Target, an ABC transporter-related protein from Actinomycetes: MIEVEGLCKRRGGRFVVRELGFRVGAGRVTAFLGPNGAGKSTTLRVLLGLDRADSGRALVRGVPYARLRWPLRVVGAVLEDGAHPARSGRGHLGWVARSNGIALSRVSEVLGVAGLSDFGGVRVGAYSLGMRRRLAVACALLGEPEVLVLDEPLNGLDPEGIRWLRRVVREFADSGGAVLLSSHLVAEAEAVADDVVVVDRGRLVASGTVAEVVGARGSLEEAFFALTGGAA

Starting design, a 73-residue minibinder: GMTKKEFKEKMKELEEDFKLNVIDFFEELKKIQDNSGLDDVQLNYHLRMLEMYLRAIKAVQKEIIELIKEYYQ

The predicted pose of the binder on its target:
């Protein structure tokens, strides 16, 4: 579903991503782990057609994102809270559906998934952080995509929000979808992930199933600490 | 049938959505005008956003016409 091959990206003359390669399979949740500043968001921005790579490539269903005719029907993404504060939650989802040829019946469906059905008429400017995150995930699901790409989706959520997000992500993968989620919250990511890609300083440090990366250590968090600059 | 109150409330929502899409279109256009250093990927993103706002405007316009037809039938 997702293929990253030899990806390099510089900012201000410094490499932020350095020959990064990994794959994300259908039906799998892949946690993309690394310290803040390790190149995670830059990689996702290249994958989603927001930044140009200096070399290498990032593919979704075998093509660059920019070549997808209706990208929101293939890839659902959460990078930032992008809803206009003056729009209602329903108004935002309606805008995205209308602009991408998605049936308006999907708006009610994804509001339900997000637990926002009773708040659809409320302006986004009045939403809590948790409500805005739920709206962003609802929007990512709107086009019935095959792939979810989530940048730090667990960050800032209370325990209820984390459980909700894990359930959404797990159900999406169990239905055959591919999920790539970035995180520096390793223990929380371990609870939902099938596979792990660990990056540090823009480079791949380890990849494999959770069990493979954990190895003889007690947890993914212990393995992560040993693999990243905190241990070396 | 639809009441006068229902018609006015639905029309107000559509009007506001239409206005927001127009505002957002011109704000996106300004981002393009203010940044002379866009690469091809960034330009493609902004062009897609302009297209999305235009498609949304056209959809809302159609809904406004249909609402008027429904109320006056």
């Amino acid at each position: 579903m997702i293929e990253v091959e030899g990806l390099c990206k510089r900012r201000g003359g410094r490499f932020v991503v350095r020959e990064l390669g990994f794959r994300v399979g259908a039906g799998r949740v892949t946690a993309f782990l690394g310290p803040n500043g390790a190149g995670k968001s830059t990689t996702l921005r290249v994958l989603l057609g927001l930044d140009r790579a200096d070399s290498g490539r990032a593919l979704v269903r075998g093509v660059p994102y920019a070549r997808l005719r209706w990208p929101l029907r293939v890839v659902g993404a959460v990078l930032e809270d992008g809803a206009h504060p003056a729009r209602s939650g329903r108004g935002h989802l309606g805008w995205v559906a209308r602009s991408n040829g998605i049936a308006l019946s999907r708006v009610s469906e994804v509001l339900g998934v997000a637990g926002l059905s009773d708040f659809g008429g409320v302006r986004v400017g009045a939403y809590s952080l948790g409500m805005r995150r739920r709206l962003a995930v609802a929007c990512a699901l709107l086009g019935e995509p095959e792939v979810l790409v989530l940048d730090e989706p667990l960050n800032g959520l209370d325990p209820e929000g984390i459980r909700w997000l894990r359930r959404v992500v797990r159900e999406f993968a169990d239905s055959g979808g591919a999920v790539l989620l970035s995180s520096h919250l390793v223990a929380e990511a371990e609870a939902v992930a099938d596979d792990v890609v660990v990056v540090d300083r823009g480079r791949l440090v380890a990849s494999g199933t959770v069990a493979e990366v954990v190895g003889a250590r007690g947890s993914l968090e212990e393995a992560f600490f040993a693999l990243t600059g905190g241990a070396a | 049938g639809m009441t006068k109150k229902e018609f006015k409330e639905k029309m107000k929502e559509l009007e506001e959505d239409f206005k927001l899409n127009v505002i957002d279109f011109f704000e996106e256009l300004k981002k393009i005008q203010d940044n002379s250093g866009l690469d091809d990927v960034q330009l493609n993103y902004h062009l897609r956003m302009l297209e999305m706002y235009l498609r949304a405007i056209k959809a809302v316009q159609k809904e406004i016409i249909e609402l008027i037809k429904e109320y006056y039938q």

The target site includes a helix bearing W95, R98 and S99, a loop containing H84, A86 and R87, another loop spanning G49 to R52, and the stretch from Y65 to L72. The binder meets it mainly with two helices. All structures and binding effects here are computed, and none was measured experimentally. Mutations are always in the binder.

What do L20->E and R55->L do? In helix 1, L20 rests against target R87; in helix 2, R55 touches target W70 and S99, hydrogen-bonding to the latter's backbone.

Result: The mutant ranks lower than the start. E20 forms a salt bridge with target R87, but binder D17 loses its own, and L55 only touches target S99. Losing the backbone bond may outweigh the new charge pair.

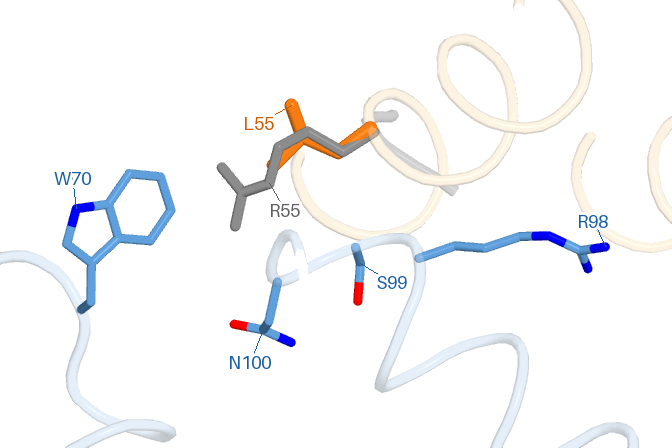
R55->L, with the old side chain gray, the new one orange, and target W70, R98, S99 and N100 blue. The close-ups each come from a single predicted structure, whose polar contacts are dashed; the text counts only contacts that most of the models share.

What about D17->A, L20->E and E63->I? D17, in helix 1, forms salt bridges with target R87 and R98; L20 touches the former, and E63, in helix 2, pairs with the latter.

Result: Predicted affinity is far lower, and no reliable binding arrangement emerges. Removing both acidic partners of target R98 is a plausible cause.

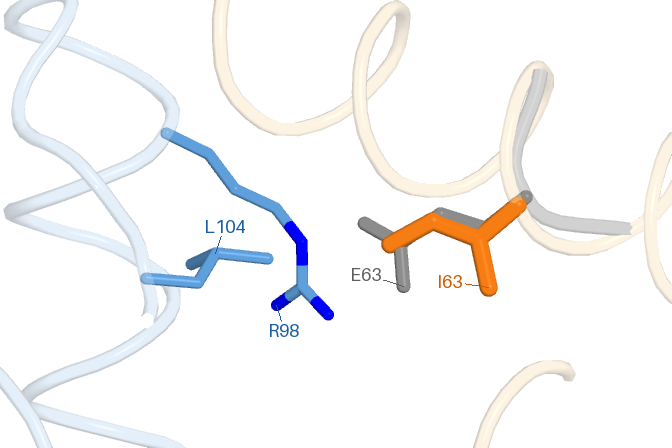
E63->I, overlaid on the earlier design's pose, near target R98 and L104.

How does Y53->N fare, given that this helix 2 tyrosine lies against target W95?

Result: Predicted affinity is about unchanged, so the start remains the running best. N53 hydrogen-bonds to target W95, perhaps compensating for the lost ring contact.

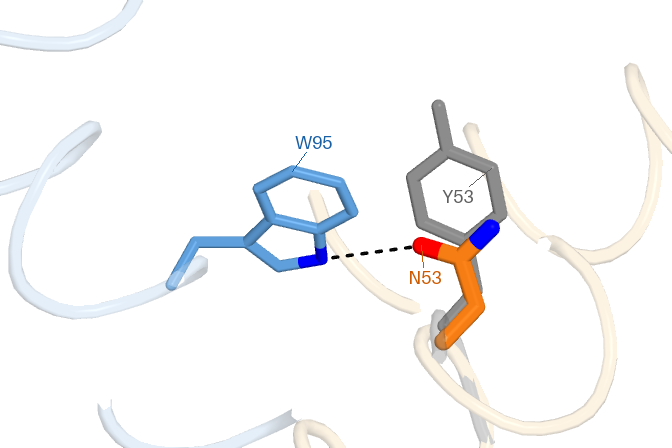
Y53->N beside target W95.

What follows from R48->K with Y53->H? R48, in helix 2, hydrogen-bonds to the backbone of target A66 and L68 and touches P71; Y53 meets target W95.

Result: The predicted effect is strongly negative, leaving the binder's placement uncertain. Lysine probably cannot reproduce arginine's spread of hydrogen bonds, though the histidine may contribute.

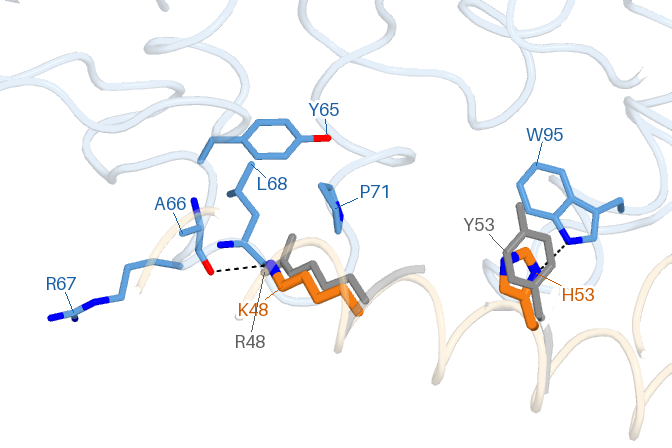
R48->K and Y53->H with target A66, L68, P71 and W95.

How do E16->D, L20->Y and A59->Q compare? E16, in helix 1, has no stable target contact, L20 touches target R87, and A59, in helix 2, touches target R98.

Result: This mutant is predicted to bind more tightly and becomes the running best. Y20 lies against target A86 and R87, and its backbone hydrogen-bonds to that arginine. Q59 still touches target R98, while D16 stays unengaged. Broader loop coverage by tyrosine could explain the gain, but no mutation is isolated.

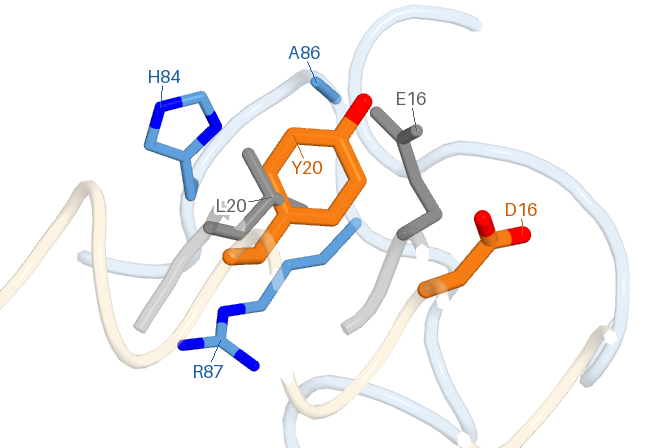
L20->Y and E16->D with target H84, A86 and R87.

What is the effect of Y53->F, which removes the hydroxyl from the ring against target W95?

Result: The modelled interface improves, and F53 is carried forward. The ring still meets target W95, and binder R48 regains a backbone hydrogen bond to target A66 that was lost in the previous step. The hydroxyl may have been costly to bury.

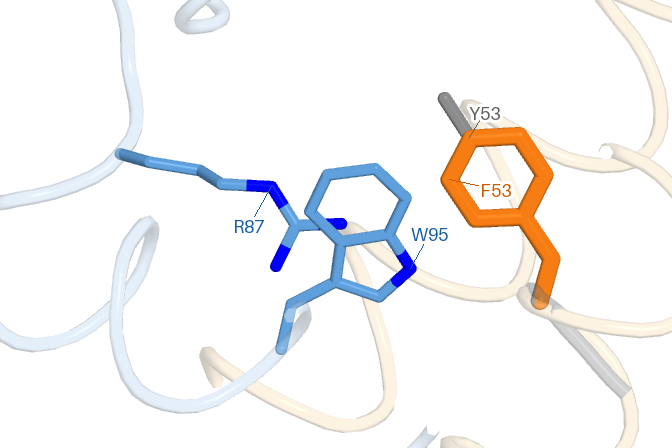
Y53->F near target R87 and W95.

Does Q42->K matter, where the helix 2 glutamine only grazes target L50 and D51?

Result: The predicted effect is roughly neutral, and Q42 stays. K42 forms a salt bridge with target D51, which may only repay the cost of displacing water.

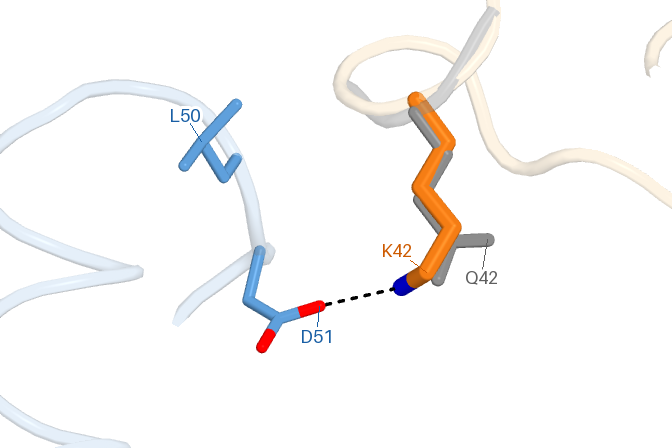
Q42->K beside target L50 and D51.

What happens with D24->Q and N44->M? D24, in helix 1, pairs with target R87; N44, in helix 2, brushes target A66.

Result: The mutant ranks far lower and cannot be placed reliably. Losing an acid beside target R87 is a likely cause, although methionine's role is unresolved.

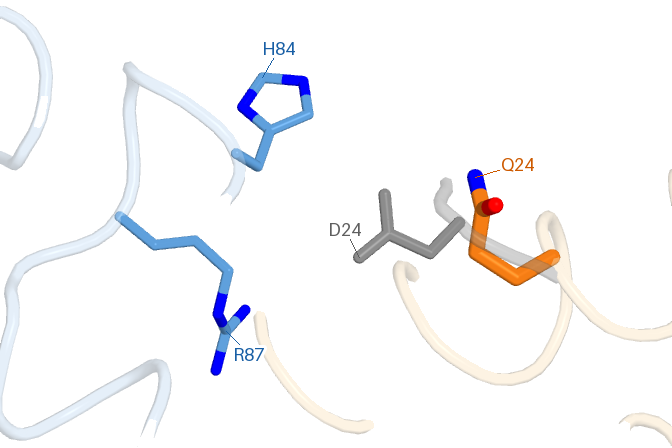
D24->Q near target H84 and R87.

And D17->T, E27->K and M52->A together? D17 pairs with target R98, E27 in helix 1 skims target H84, and M52 in helix 2 sits against target W95 and S99.

Result: The modelled interface deteriorates sharply. T17 and A52 retain only marginal contacts, K27 has no steady partner, and binder Y20 loses much of its hold on the target loop. Losing both a salt bridge and methionine's nonpolar bulk probably matters.

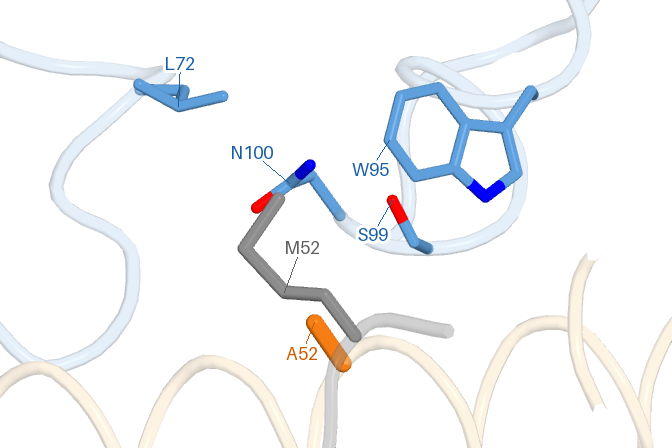
M52->A with target L72, W95, S99 and N100.

How does helix 1 respond to L14->E, D17->H and Y20->W? L14 grazes target R98, D17 pairs with it, and Y20 now covers target H84, A86 and R87.

Result: The mutant is predicted to bind far more weakly, with no dependable pose. Histidine removes a negative charge and tryptophan may fit the loop poorly, while E14 could disturb the binder's own packing.

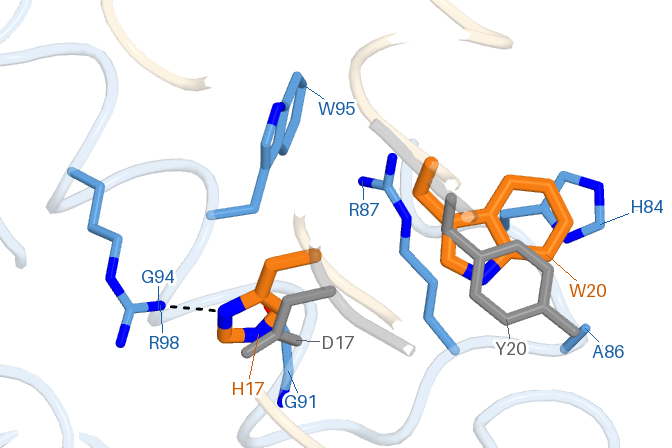
Y20->W and D17->H with target H84, A86, R87, W95 and R98.

What do I23->Y and Q42->E change? I23, in helix 1, lightly touches target H84, as Q42 does target L50 and D51.

Result: Predicted affinity is much lower. Y23 remains peripheral, E42 has no lasting contact, and binder Y20 loses its contact with target H84 and its hydrogen bond to R87. Target D51 may repel E42, or Y23 may crowd its neighbour Y20.

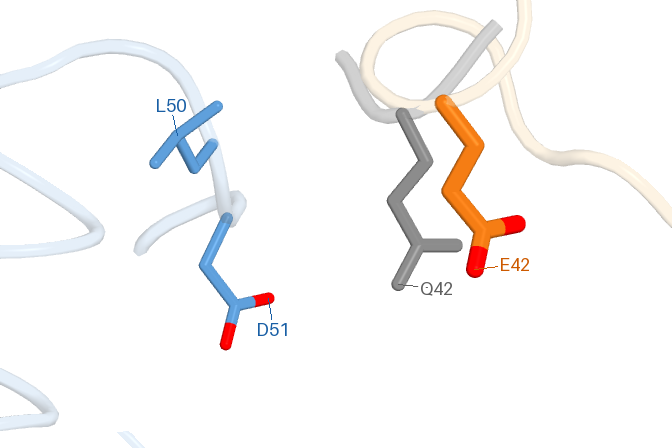
Q42->E beside target L50 and D51.

Where do E13->Q, Y20->L and R48->M lead? E13, in helix 1, pairs with target R90, Y20 covers the target's R87 loop, and R48 bonds to the target backbone at A66 and L68.

Result: The predicted effect is negative. Q13 and M48 disengage, and L20 touches target A86 and R87 without tyrosine's other contacts. The missing polar interactions probably contribute.

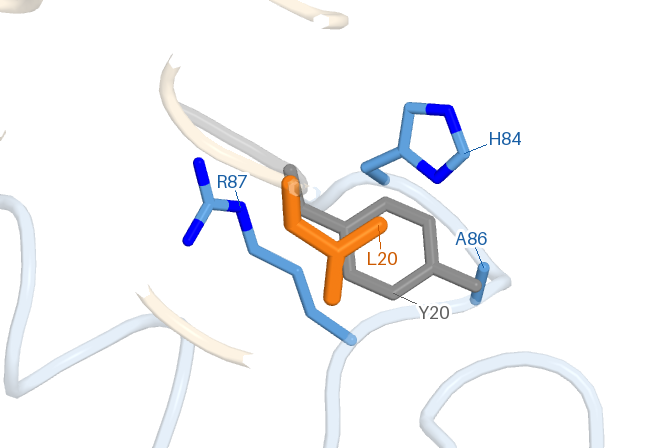
Y20->L with target H84, A86 and R87.

What comes of Y20->W, D24->E and R55->Q? Y20 and D24 both engage target R87, while R55 bonds to the backbone of target S99.

Result: This combination ranks far below the running best, and its contacts cannot be trusted. Larger residues may crowd target R87, and glutamine may fall short of target S99.

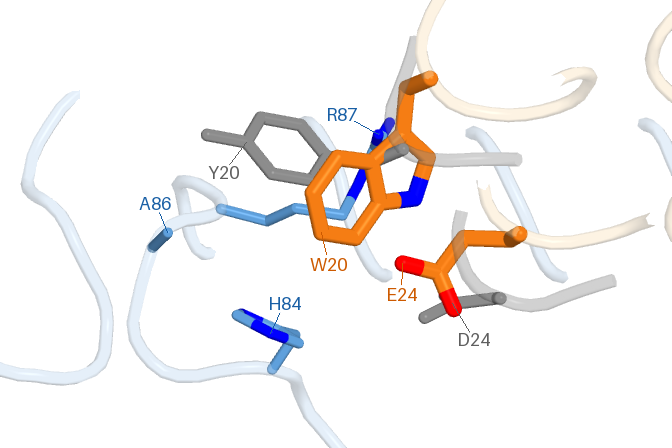
Y20->W and D24->E with target H84, A86 and R87.

How do N21->D and Y45->H fare? N21, in helix 1, hydrogen-bonds to target R87; Y45, in helix 2, leans on target L50.

Result: Predicted affinity is higher, and both mutations join the running best. D21 forms a salt bridge with target R87, while H45 keeps the contact with target L50. Adding charge with little change in shape seems a likely reason, though histidine may also help.

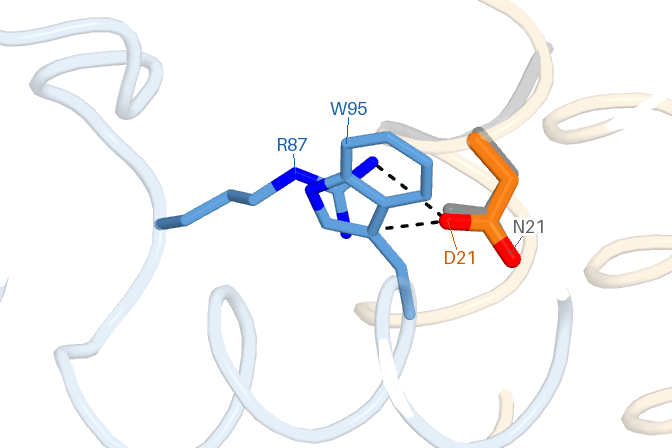
N21->D near target R87 and W95.

What happens with H45->Y and F53->N, where the existing rings touch target L50 and W95, respectively?

Result: The predicted effect is strongly negative. Y45 still touches target L50, and N53 hydrogen-bonds to target W95, but binder M52 loses contact with that tryptophan. Asparagine was neutral earlier, when it replaced tyrosine; here it replaces the more favorable phenylalanine, and reverting position 45 may add to the cost.

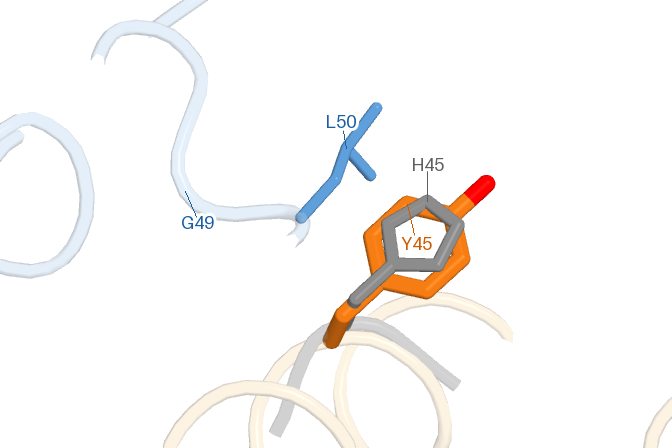
H45->Y beside target G49 and L50.

The overall best carries E16->D, L20->Y, N21->D, Y45->H, Y53->F and A59->Q, and is predicted to bind far more tightly than the start: GMTKKEFKEKMKELEDDFKYDVIDFFEELKKIQDNSGLDDVQLNHHLRMLEMFLRAIKQVQKEIIELIKEYYQ

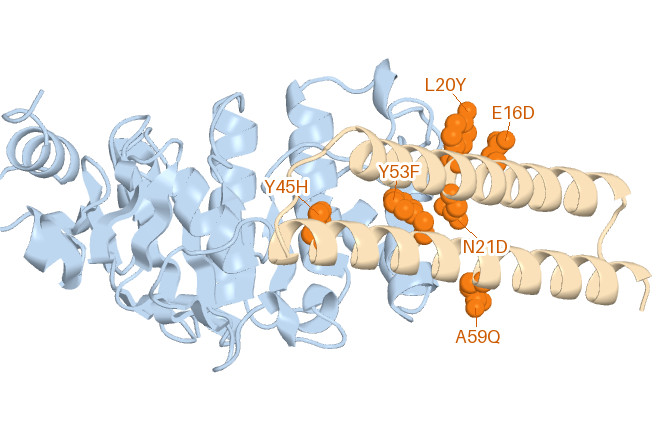
The final complex, with the target pale blue, the binder pale orange, and side chains that differ from the start as orange spheres.

The predictions favor a binder that meets the target's arginines with acids: D21 and D24 for target R87, D17 and E63 for target R98, and the untested D40 for target R52. They also favor tyrosine at binder position 20 along the target's R87 loop, and nonpolar M52 and F53 against target W95. Binder R48 and R55 supply long side chains that hydrogen-bond to the target backbone, while V41 and H45 cover target L50.

The predictions discourage removing the acids at binder positions 17, 24 and 63, replacing R48 or R55, shrinking M52, or placing tryptophan at 20 or glutamate at 42, although each warning comes from combined mutations. An added salt bridge does not by itself ensure higher predicted affinity, so new contacts are best sought while preserving the existing packing and backbone bonds.